# Shaping a minibinder for a beetle MD-2-related protein

Our target is an MD-2-related lipid-recognition domain-containing protein from the darkling beetles, Tenebrionidae. Here is its sequence, which may represent a single domain: MFSKDATALVALLLVIFIRPSKACNGYTLKVNRVKNCIENSVIKVENGDASLDKDCNLILKGCLNFPKGFKTAKGKYVLKKAPMPPMDGELDFCDAVSGLDDPQIVNVAKMYNMPSKCPIPPGKACGDPNKKISISKFKNQLGIAAGTIDLKLDVDHDTGKTCIDINLTLSKARARG

And here is our starting design, a minibinder of 63 residues: MTRAELEENKRIFQQGAADQKELAAEIQANSGDPDVDFIKYGIDMFIAFIEQTAERYKARIEA

Structure prediction before any mutation:
Amino acid sequence: MFSKDATALVALLLVIFIRPSKACNGYTLKVNRVKNCIENSVIKVENGDASLDKDCNLILKGCLNFPKGFKTAKGKYVLKKAPMPPMDGELDFCDAVSGLDDPQIVNVAKMYNMPSKCPIPPGKACGDPNKKISISKFKNQLGIAAGTIDLKLDVDHDTGKTCIDINLTLSKARARG
Amino acid sequence: MTRAELEENKRIFQQGAADQKELAAEIQANSGDPDVDFIKYGIDMFIAFIEQTAERYKARIEA
Repeated sequence: MFSKDATALVALLLVIFIRPSKACNGYTLKVNRVKNCIENSVIKVENGDASLDKDCNLILKGCLNFPKGFKTAKGKYVLKKAPMPPMDGELDFCDAVSGLDDPQIVNVAKMYNMPSKCPIPPGKACGDPNKKISISKFKNQLGIAAGTIDLKLDVDHDTGKTCIDINLTLSKARARG
Repeated sequence: MTRAELEENKRIFQQGAADQKELAAEIQANSGDPDVDFIKYGIDMFIAFIEQTAERYKARIEA
């Protein structure tokens, strides 16, 4: 039933749409948690956050602090995203970073002052809120990624251990029907 | 887990990998943009995780 109230509401929303959208193709990203899950983590996340702006840019915030650096990074992951069963496995993050040796990917890492390969020297890499990653070419496929993602990383290094716990939600912004 | 549950989970992750590979194929058509290439690398890593998980279920079925 298309009531006159629903039609009037749609018309008001259409008038308001001349204002910028607050969501990328109706989707918002909310970071529920980014935490170090052990004391003295070799990779320490500090004030980790991420958001998705109205122009479909991904904005990464916070810092990764690695005061000792490391040469090795053999890790285990547990990734949960409903309705899929949990995924778990092992990853050598230094091999994965080496897979980022593509010049285009290395240039993106440099834009954010992120380490691009092992060994990783002692240091800190921070997000720049003025540096953005455009996902506008994928805006019509965001529904596939929608939902809550829970990721736990447990990594063994030559210099100690890392534990990072991430939970984030990609959801359709309110479009009450 | 029952064998039927293992088979269903294997199927889920095999289908999930196929779906993500279709997305990755579309991204490769637009390759050359650093932002796109960064996201494609993330998708390729995710596909590897899905396939690794499917292989674990397959191994449990065959054990």

Let's look at the site. On one side, the target's strand residues Tyr77, Leu79, Met87 and Asp88 flank a loop carrying Lys81, Pro83, Met84 and Pro85. Elsewhere, its helices present Gln104 and Ile105, along with Lys137, Phe138, Gln141 and Ile144. Everything I say about binding, structures and outcomes alike, comes from computed predictions and not from measurement.

Each trial mutates the best design so far, which I call the working design, and is compared with it. We begin with two helices joined by a loop, with no reliable placement on the target.

## The binder's helices and connecting loop

Trial 1 is D35N, which removes a negative charge early in the binder's second helix. With the binder unplaced, we cannot say what Asp35 touches. The mutation is predicted to be deleterious. The variant has no trustworthy pose either, so contacts offer no explanation.

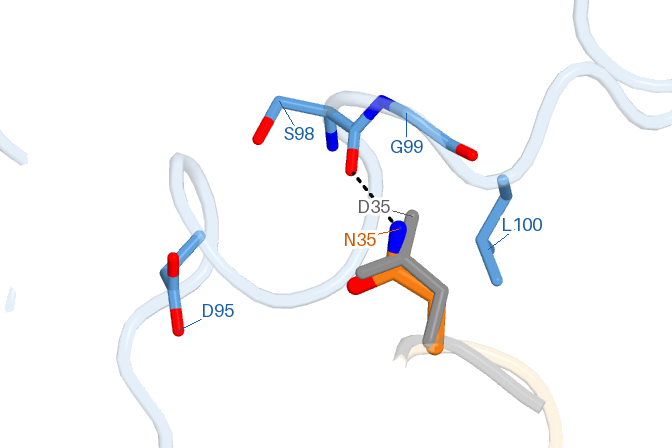
D35N near target Asp95, Ser98 and Leu100, with the old binder laid onto the new pose; close-ups show the old side chain in gray, the new one in orange and target residues in blue. Each close-up shows one of several predicted models, with close polar atoms joined by dashes; the description keeps to bonds found in a majority of the models.

In trial 2, Y57D trades an aromatic ring late in the second helix for a small acid. Predicted binding is reduced. Losing a broad packing surface could matter, but neither version settles on the target clearly enough to tell.

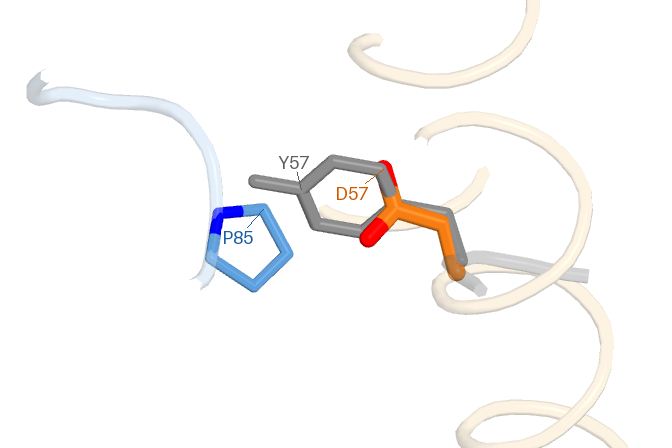
Y57D beside target Pro85, with the old binder overlaid on the new pose.

Trial 3, M45Y, puts a rigid ring in place of a flexible side chain midway along the same helix. This too is predicted to be deleterious, and we have no dependable contacts to interpret.

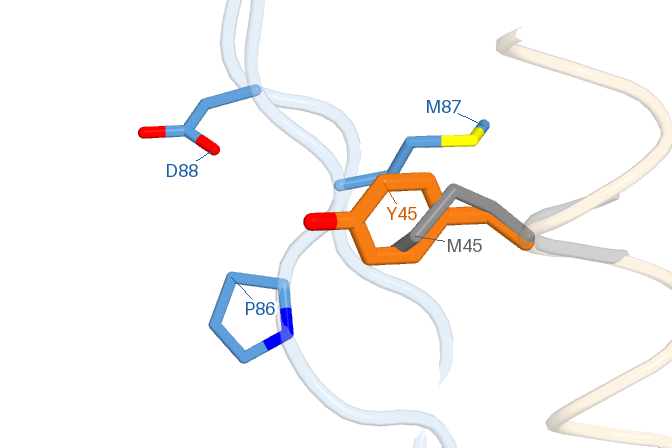
M45Y with target Pro86, Met87 and Asp88, the old binder superposed on the new pose.

For trial 4 we move to the binder's loop, with G32Y. The result is reduced predicted binding, with placement still uncertain. Glycine allows backbone angles that other residues find costly, so tyrosine may strain the turn.

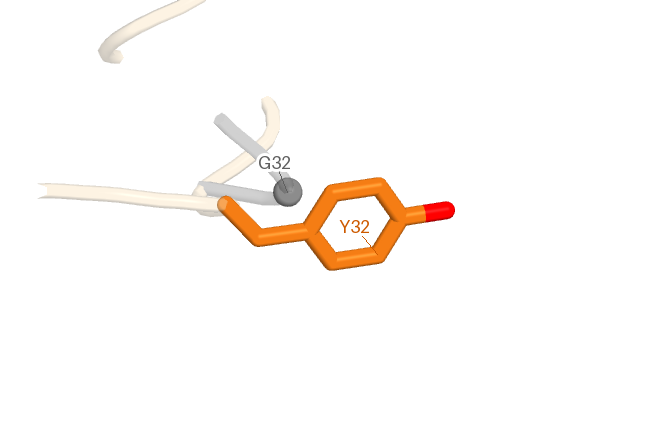
G32Y with the old binder laid onto the new pose and no target residue close enough to draw.

Trial 5 is I50K, exchanging a branched hydrocarbon in the second helix for a positive charge. It is predicted to be deleterious. Perhaps this position needs to be nonpolar, though I am arguing from chemistry alone.

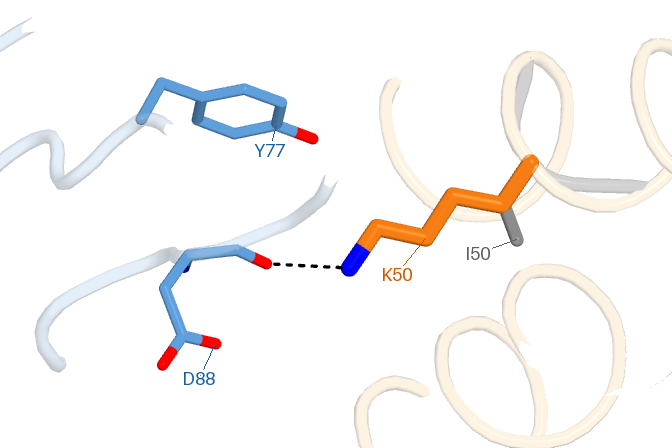
I50K near target Tyr77 and Asp88, with the old binder overlaid on the new pose.

One turn along, trial 6 tries T53I, replacing a hydroxyl group with more hydrocarbon. Predicted binding is reduced, for reasons the unresolved pose leaves open. Evidently, extra hydrophobicity does not help everywhere.

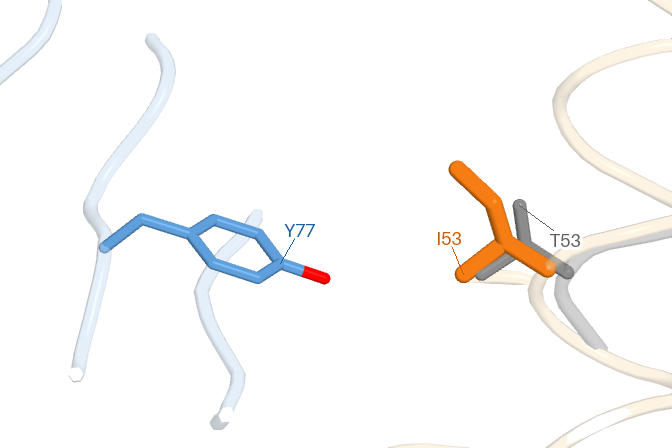
T53I beside target Tyr77, the old binder superposed on the new pose.

Trial 7 takes us to the first helix, where F13Y adds a hydroxyl to a ring whose partners are unknown. The mutation is predicted to be deleterious. Burying an unpaired hydroxyl is costly, but we lack a reliable structure to test that idea.

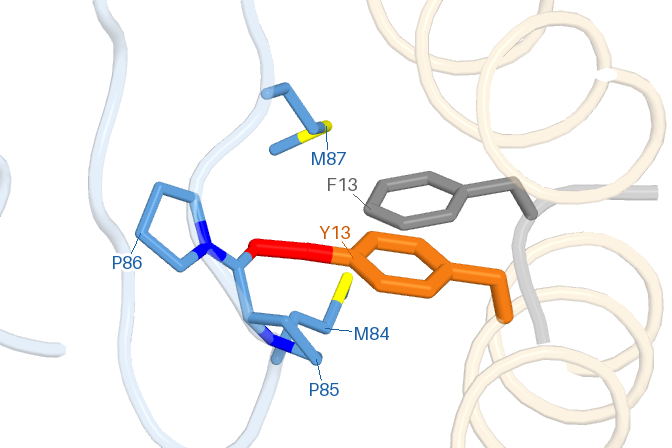
F13Y with target Met84, Pro85, Pro86 and Met87.

Trial 8 combines I27S and F38N, making one hydrophobic residue on each helix smaller and polar. Together they reduce predicted binding. The binder remains unplaced, and we cannot divide the effect between them.

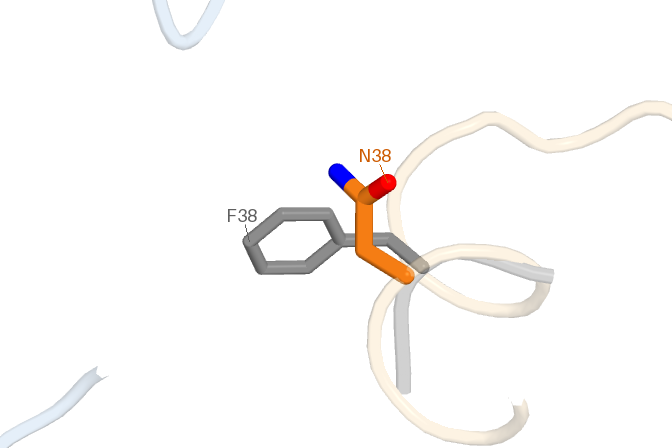
F38N with the old binder overlaid on the new pose and no target residue within drawing range.

Trial 9 pairs M45R with F49Y, adding a charge and a hydroxyl on neighboring turns of the second helix. The pair is predicted to be deleterious, with no credible contacts to tell us why. Our working design is still the starting sequence.

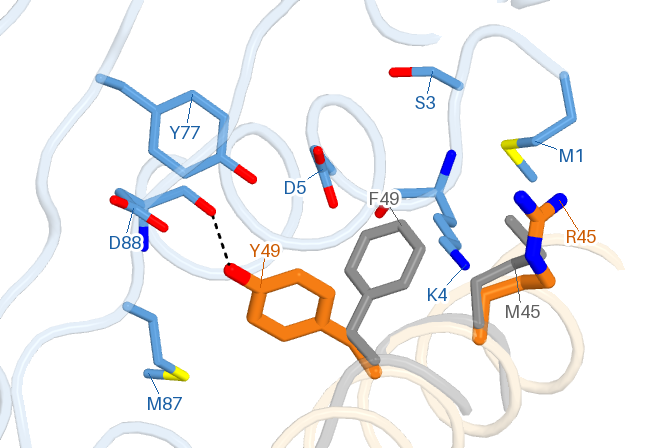
M45R and F49Y near target residues including Tyr77, Met87 and Asp88, the old binder laid onto the new pose.

## Polar positions along the binder's helices

Trial 10 is E26I, which replaces an acid in the first helix, its partners unknown, with a branched nonpolar residue. Predicted binding is improved, and we carry E26I forward. Now the binder has a well-defined pose, with its Ile26 resting against target Gln141. A plausible reading is that isoleucine provides packing surface without the cost of stripping water from a charge.

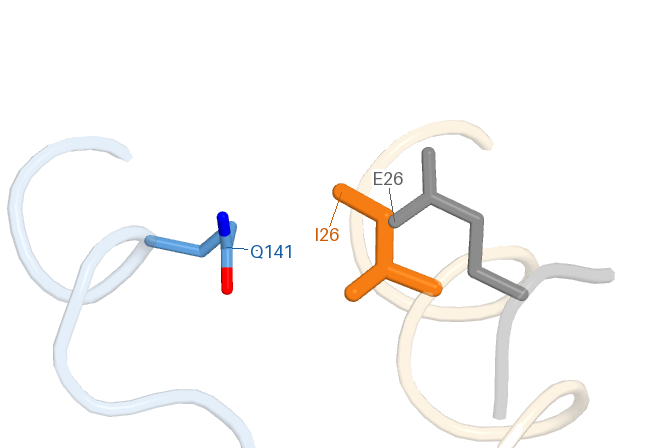
E26I beside target Gln141.

Trial 11 makes N30S and R56M. In the working design, binder Asn30 lies against target Lys137, and binder Arg56 donates a hydrogen bond to the backbone of target Asp88. The combination is predicted to be strongly deleterious, so we keep both original residues. The variant loses its defined placement altogether. Methionine cannot replace arginine's hydrogen bond, and serine has less reach than asparagine, so either mutation, or both, could be responsible.

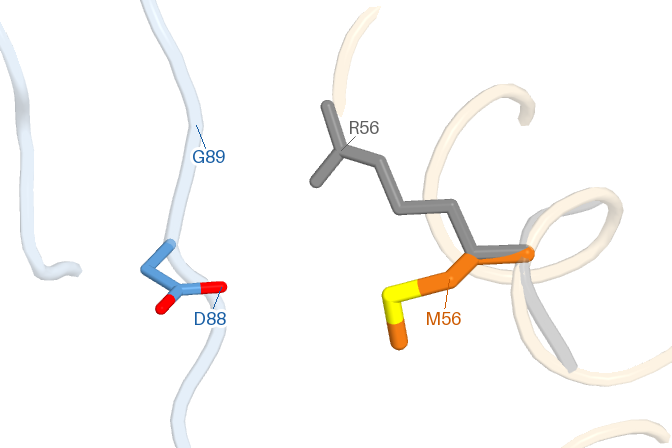
R56M near target Asp88 and Gly89, with the variant laid onto the earlier design's pose.

## The target's proline-rich loop and flanking strands

Trial 12 brings I12L and D37E. Beforehand, binder Ile12 contacts target Met84, while binder Asp37 sits against target Gln104. These mutations are predicted to be beneficial, and both enter the working design.

Binder Leu12 now meets target Pro83 and Pro85, while binder Glu37 only grazes target Gln104. Binder Asn9 also picks up target Pro85, although binder Leu23 loses its packing against target Gln141. Moving the side chain's branch point outward may suit the proline rings, but this trial does not isolate I12L.

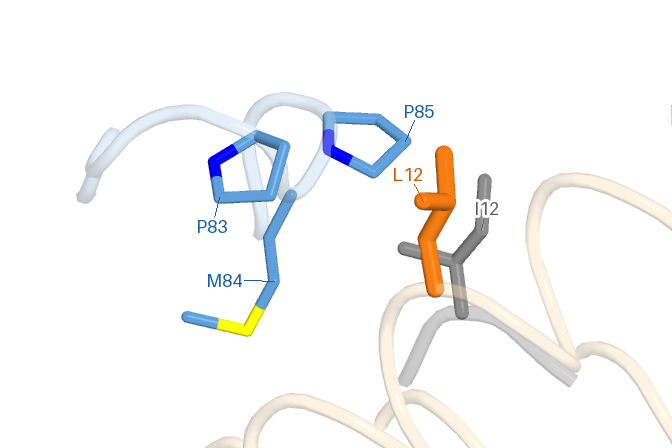
I12L with target Pro83, Met84 and Pro85.

Trial 13, L12F, enlarges the leucine that touches those two target prolines. Predicted binding is reduced, and leucine stays.

The phenylalanine contacts target Met84 and Pro85, giving up Pro83. Farther away, binder Val36 and Phe38 gain target Lys137 and Leu100, respectively, and binder Tyr41 gains a hydrogen bond to the backbone of target Ala96. But binder Glu22 loses target Ile144, and binder Phe46 loses target Leu79 and Lys81. I infer that the larger ring shifts the whole binder, at a cost the new contacts do not repay.

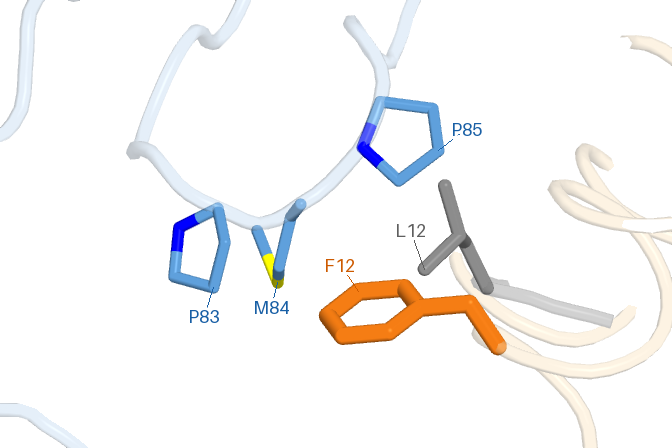
L12F alongside target Pro83, Met84 and Pro85.

Trial 14 turns two aromatic residues aliphatic, with F13L and F49I. Binder Phe13 lies against target Met84, Pro85 and Met87, and binder Phe49 against target Tyr77. Here predicted binding is greatly improved, and we adopt both mutations.

Binder Leu13 keeps the same partners, while binder Ile49 retains target Tyr77 and adds Leu79 and Met87. Target Pro85 gains a contact from binder Tyr57 and loses the one from binder Leu12. Notice that a smaller side chain can reach more of the target. Trimming the rings probably lets the helices seat more closely, though neither mutation can claim the credit alone.

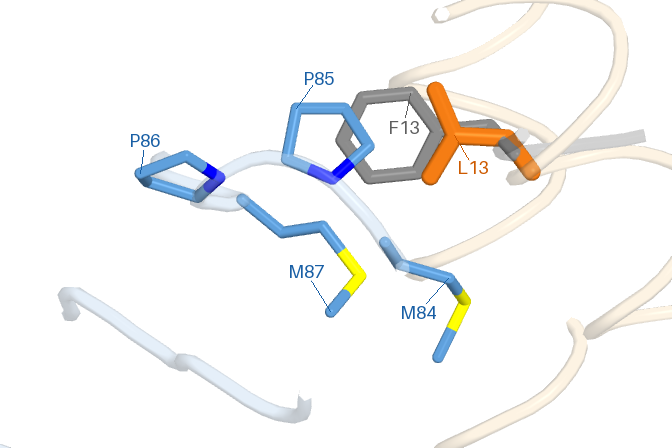
F13L with target Met84, Pro85, Pro86 and Met87.

## The target's helical surface

Trial 15 combines L23I and Y41Q. By now binder Leu23 contacts target Gln141 and Ile144, and binder Tyr41 lies against target Gly99 and Ile105. The pair is predicted to be roughly neutral, and the working design stays as it is.

Binder Ile23 only brushes target Phe138, Gln141 and Ile144, while binder Gln41 keeps target Ile105. The packing looks thinner, so the contacts do not readily explain the result. Both positions may be tolerant, or the two effects may cancel.

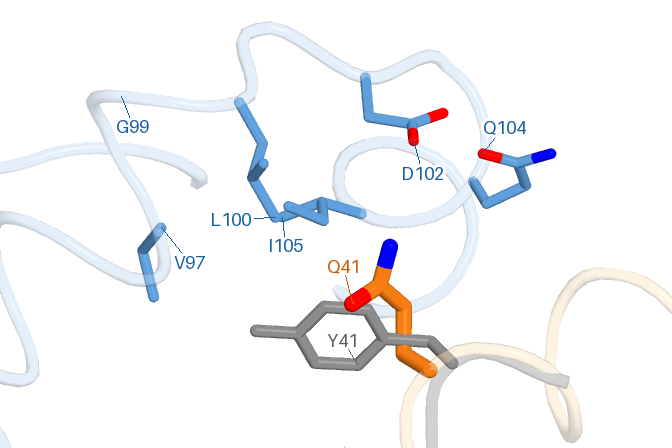
Y41Q among target residues including Gly99, Leu100, Gln104 and Ile105.

Trial 16 is I27G, removing a first-helix side chain that rests on target Phe138. The mutation is predicted to be beneficial, and it joins the working design.

The glycine itself hardly reaches that ring, but binder Ile43 now packs against it. Binder Val36 also gains target Lys137, and binder Phe46 gains target Met87. Glycine usually destabilizes a helix, yet here the freed space may let the second helix approach. Recall that serine at this position accompanied reduced predicted binding in trial 8. That was alongside F38N and in an earlier design, so it does not rule out a benefit from small size.

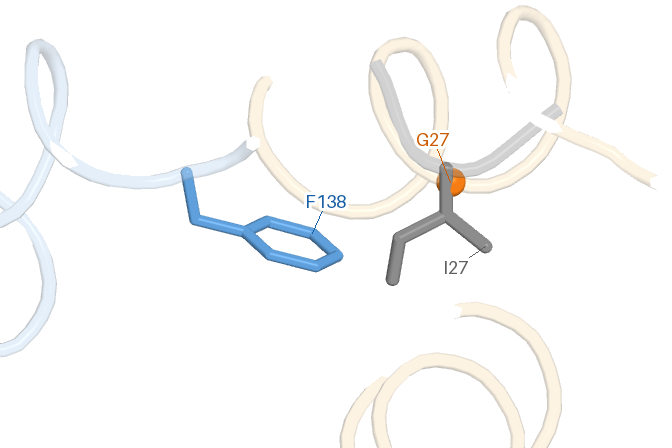
I27G beside target Phe138.

Trial 17, Q20L, makes another first-helix residue nonpolar. Binder Gln20 has only glancing contact with target Lys81 and Ile144. Predicted binding is essentially unchanged, and we retain glutamine. The leucine merely skims target Ile144, which suggests that this position is too loosely engaged for the swap to matter.

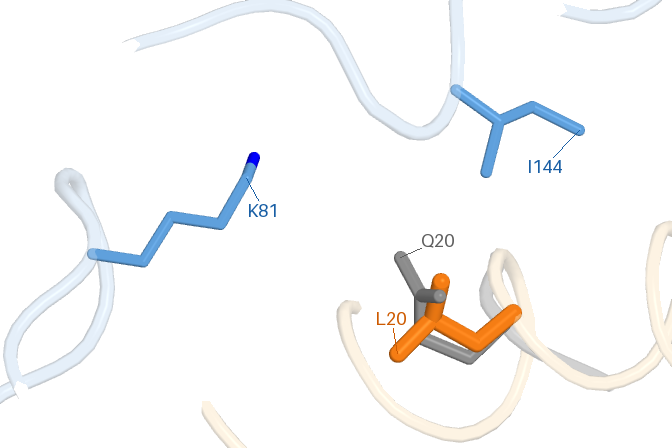
Q20L near target Lys81 and Ile144.

## The whole interface

The best design overall carries I12L, F13L, E26I, I27G, D37E and F49I. Its interface is confidently modelled, and predicted binding is greatly improved over the start. Here is its sequence: MTRAELEENKRLLQQGAADQKELAAIGQANSGDPDVEFIKYGIDMFIAIIEQTAERYKARIEA

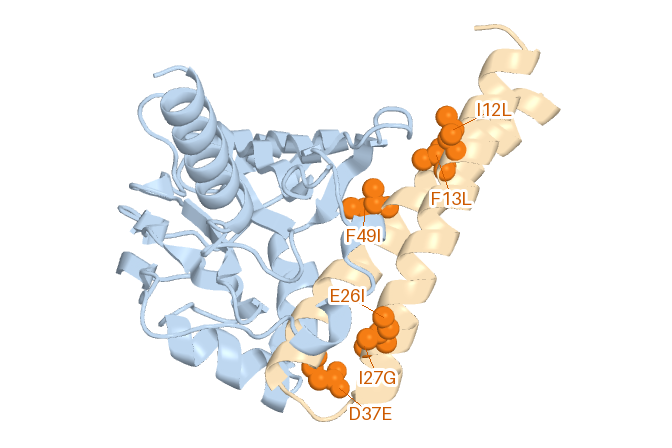
The final complex, with the target in pale blue, the binder in pale orange and side chains that differ from the start as orange spheres.

So what does this target want? At its proline-rich loop and strands, the predictions favor nonpolar side chains of the appropriate size. Binder Leu12 meets target Pro83, binder Leu13 covers target Met84, Pro85 and Met87, and binder Ile49 spans target Tyr77, Leu79 and Met87. The binder's Phe46, Ile50, Thr53 and Tyr57 complete that patch. Beside it, binder Arg56 makes both a backbone hydrogen bond and a salt bridge with target Asp88.

Around target Lys137, Phe138 and Gln141, the predictions favor isoleucine over glutamate at binder position 26 and glycine at 27, with binder Val36, Ile39 and Ile43 gathered against the target's ring. Nearby, binder Asp35 hydrogen bonds to the backbone of target Ser134, and binder Phe38 contacts target Val108 and Ile133.

The predictions argue against aromatic bulk at binder position 12, tyrosine at 13, 32 or 45, asparagine at 35, lysine at 50, isoleucine at 53 and aspartate at 57, although all but the first were tried before the binder had a reliable pose. They strongly disfavor making N30S and R56M together. What they favor overall is a closely fitted hydrophobic face that keeps its polar contacts and leaves room for the target's own side chains.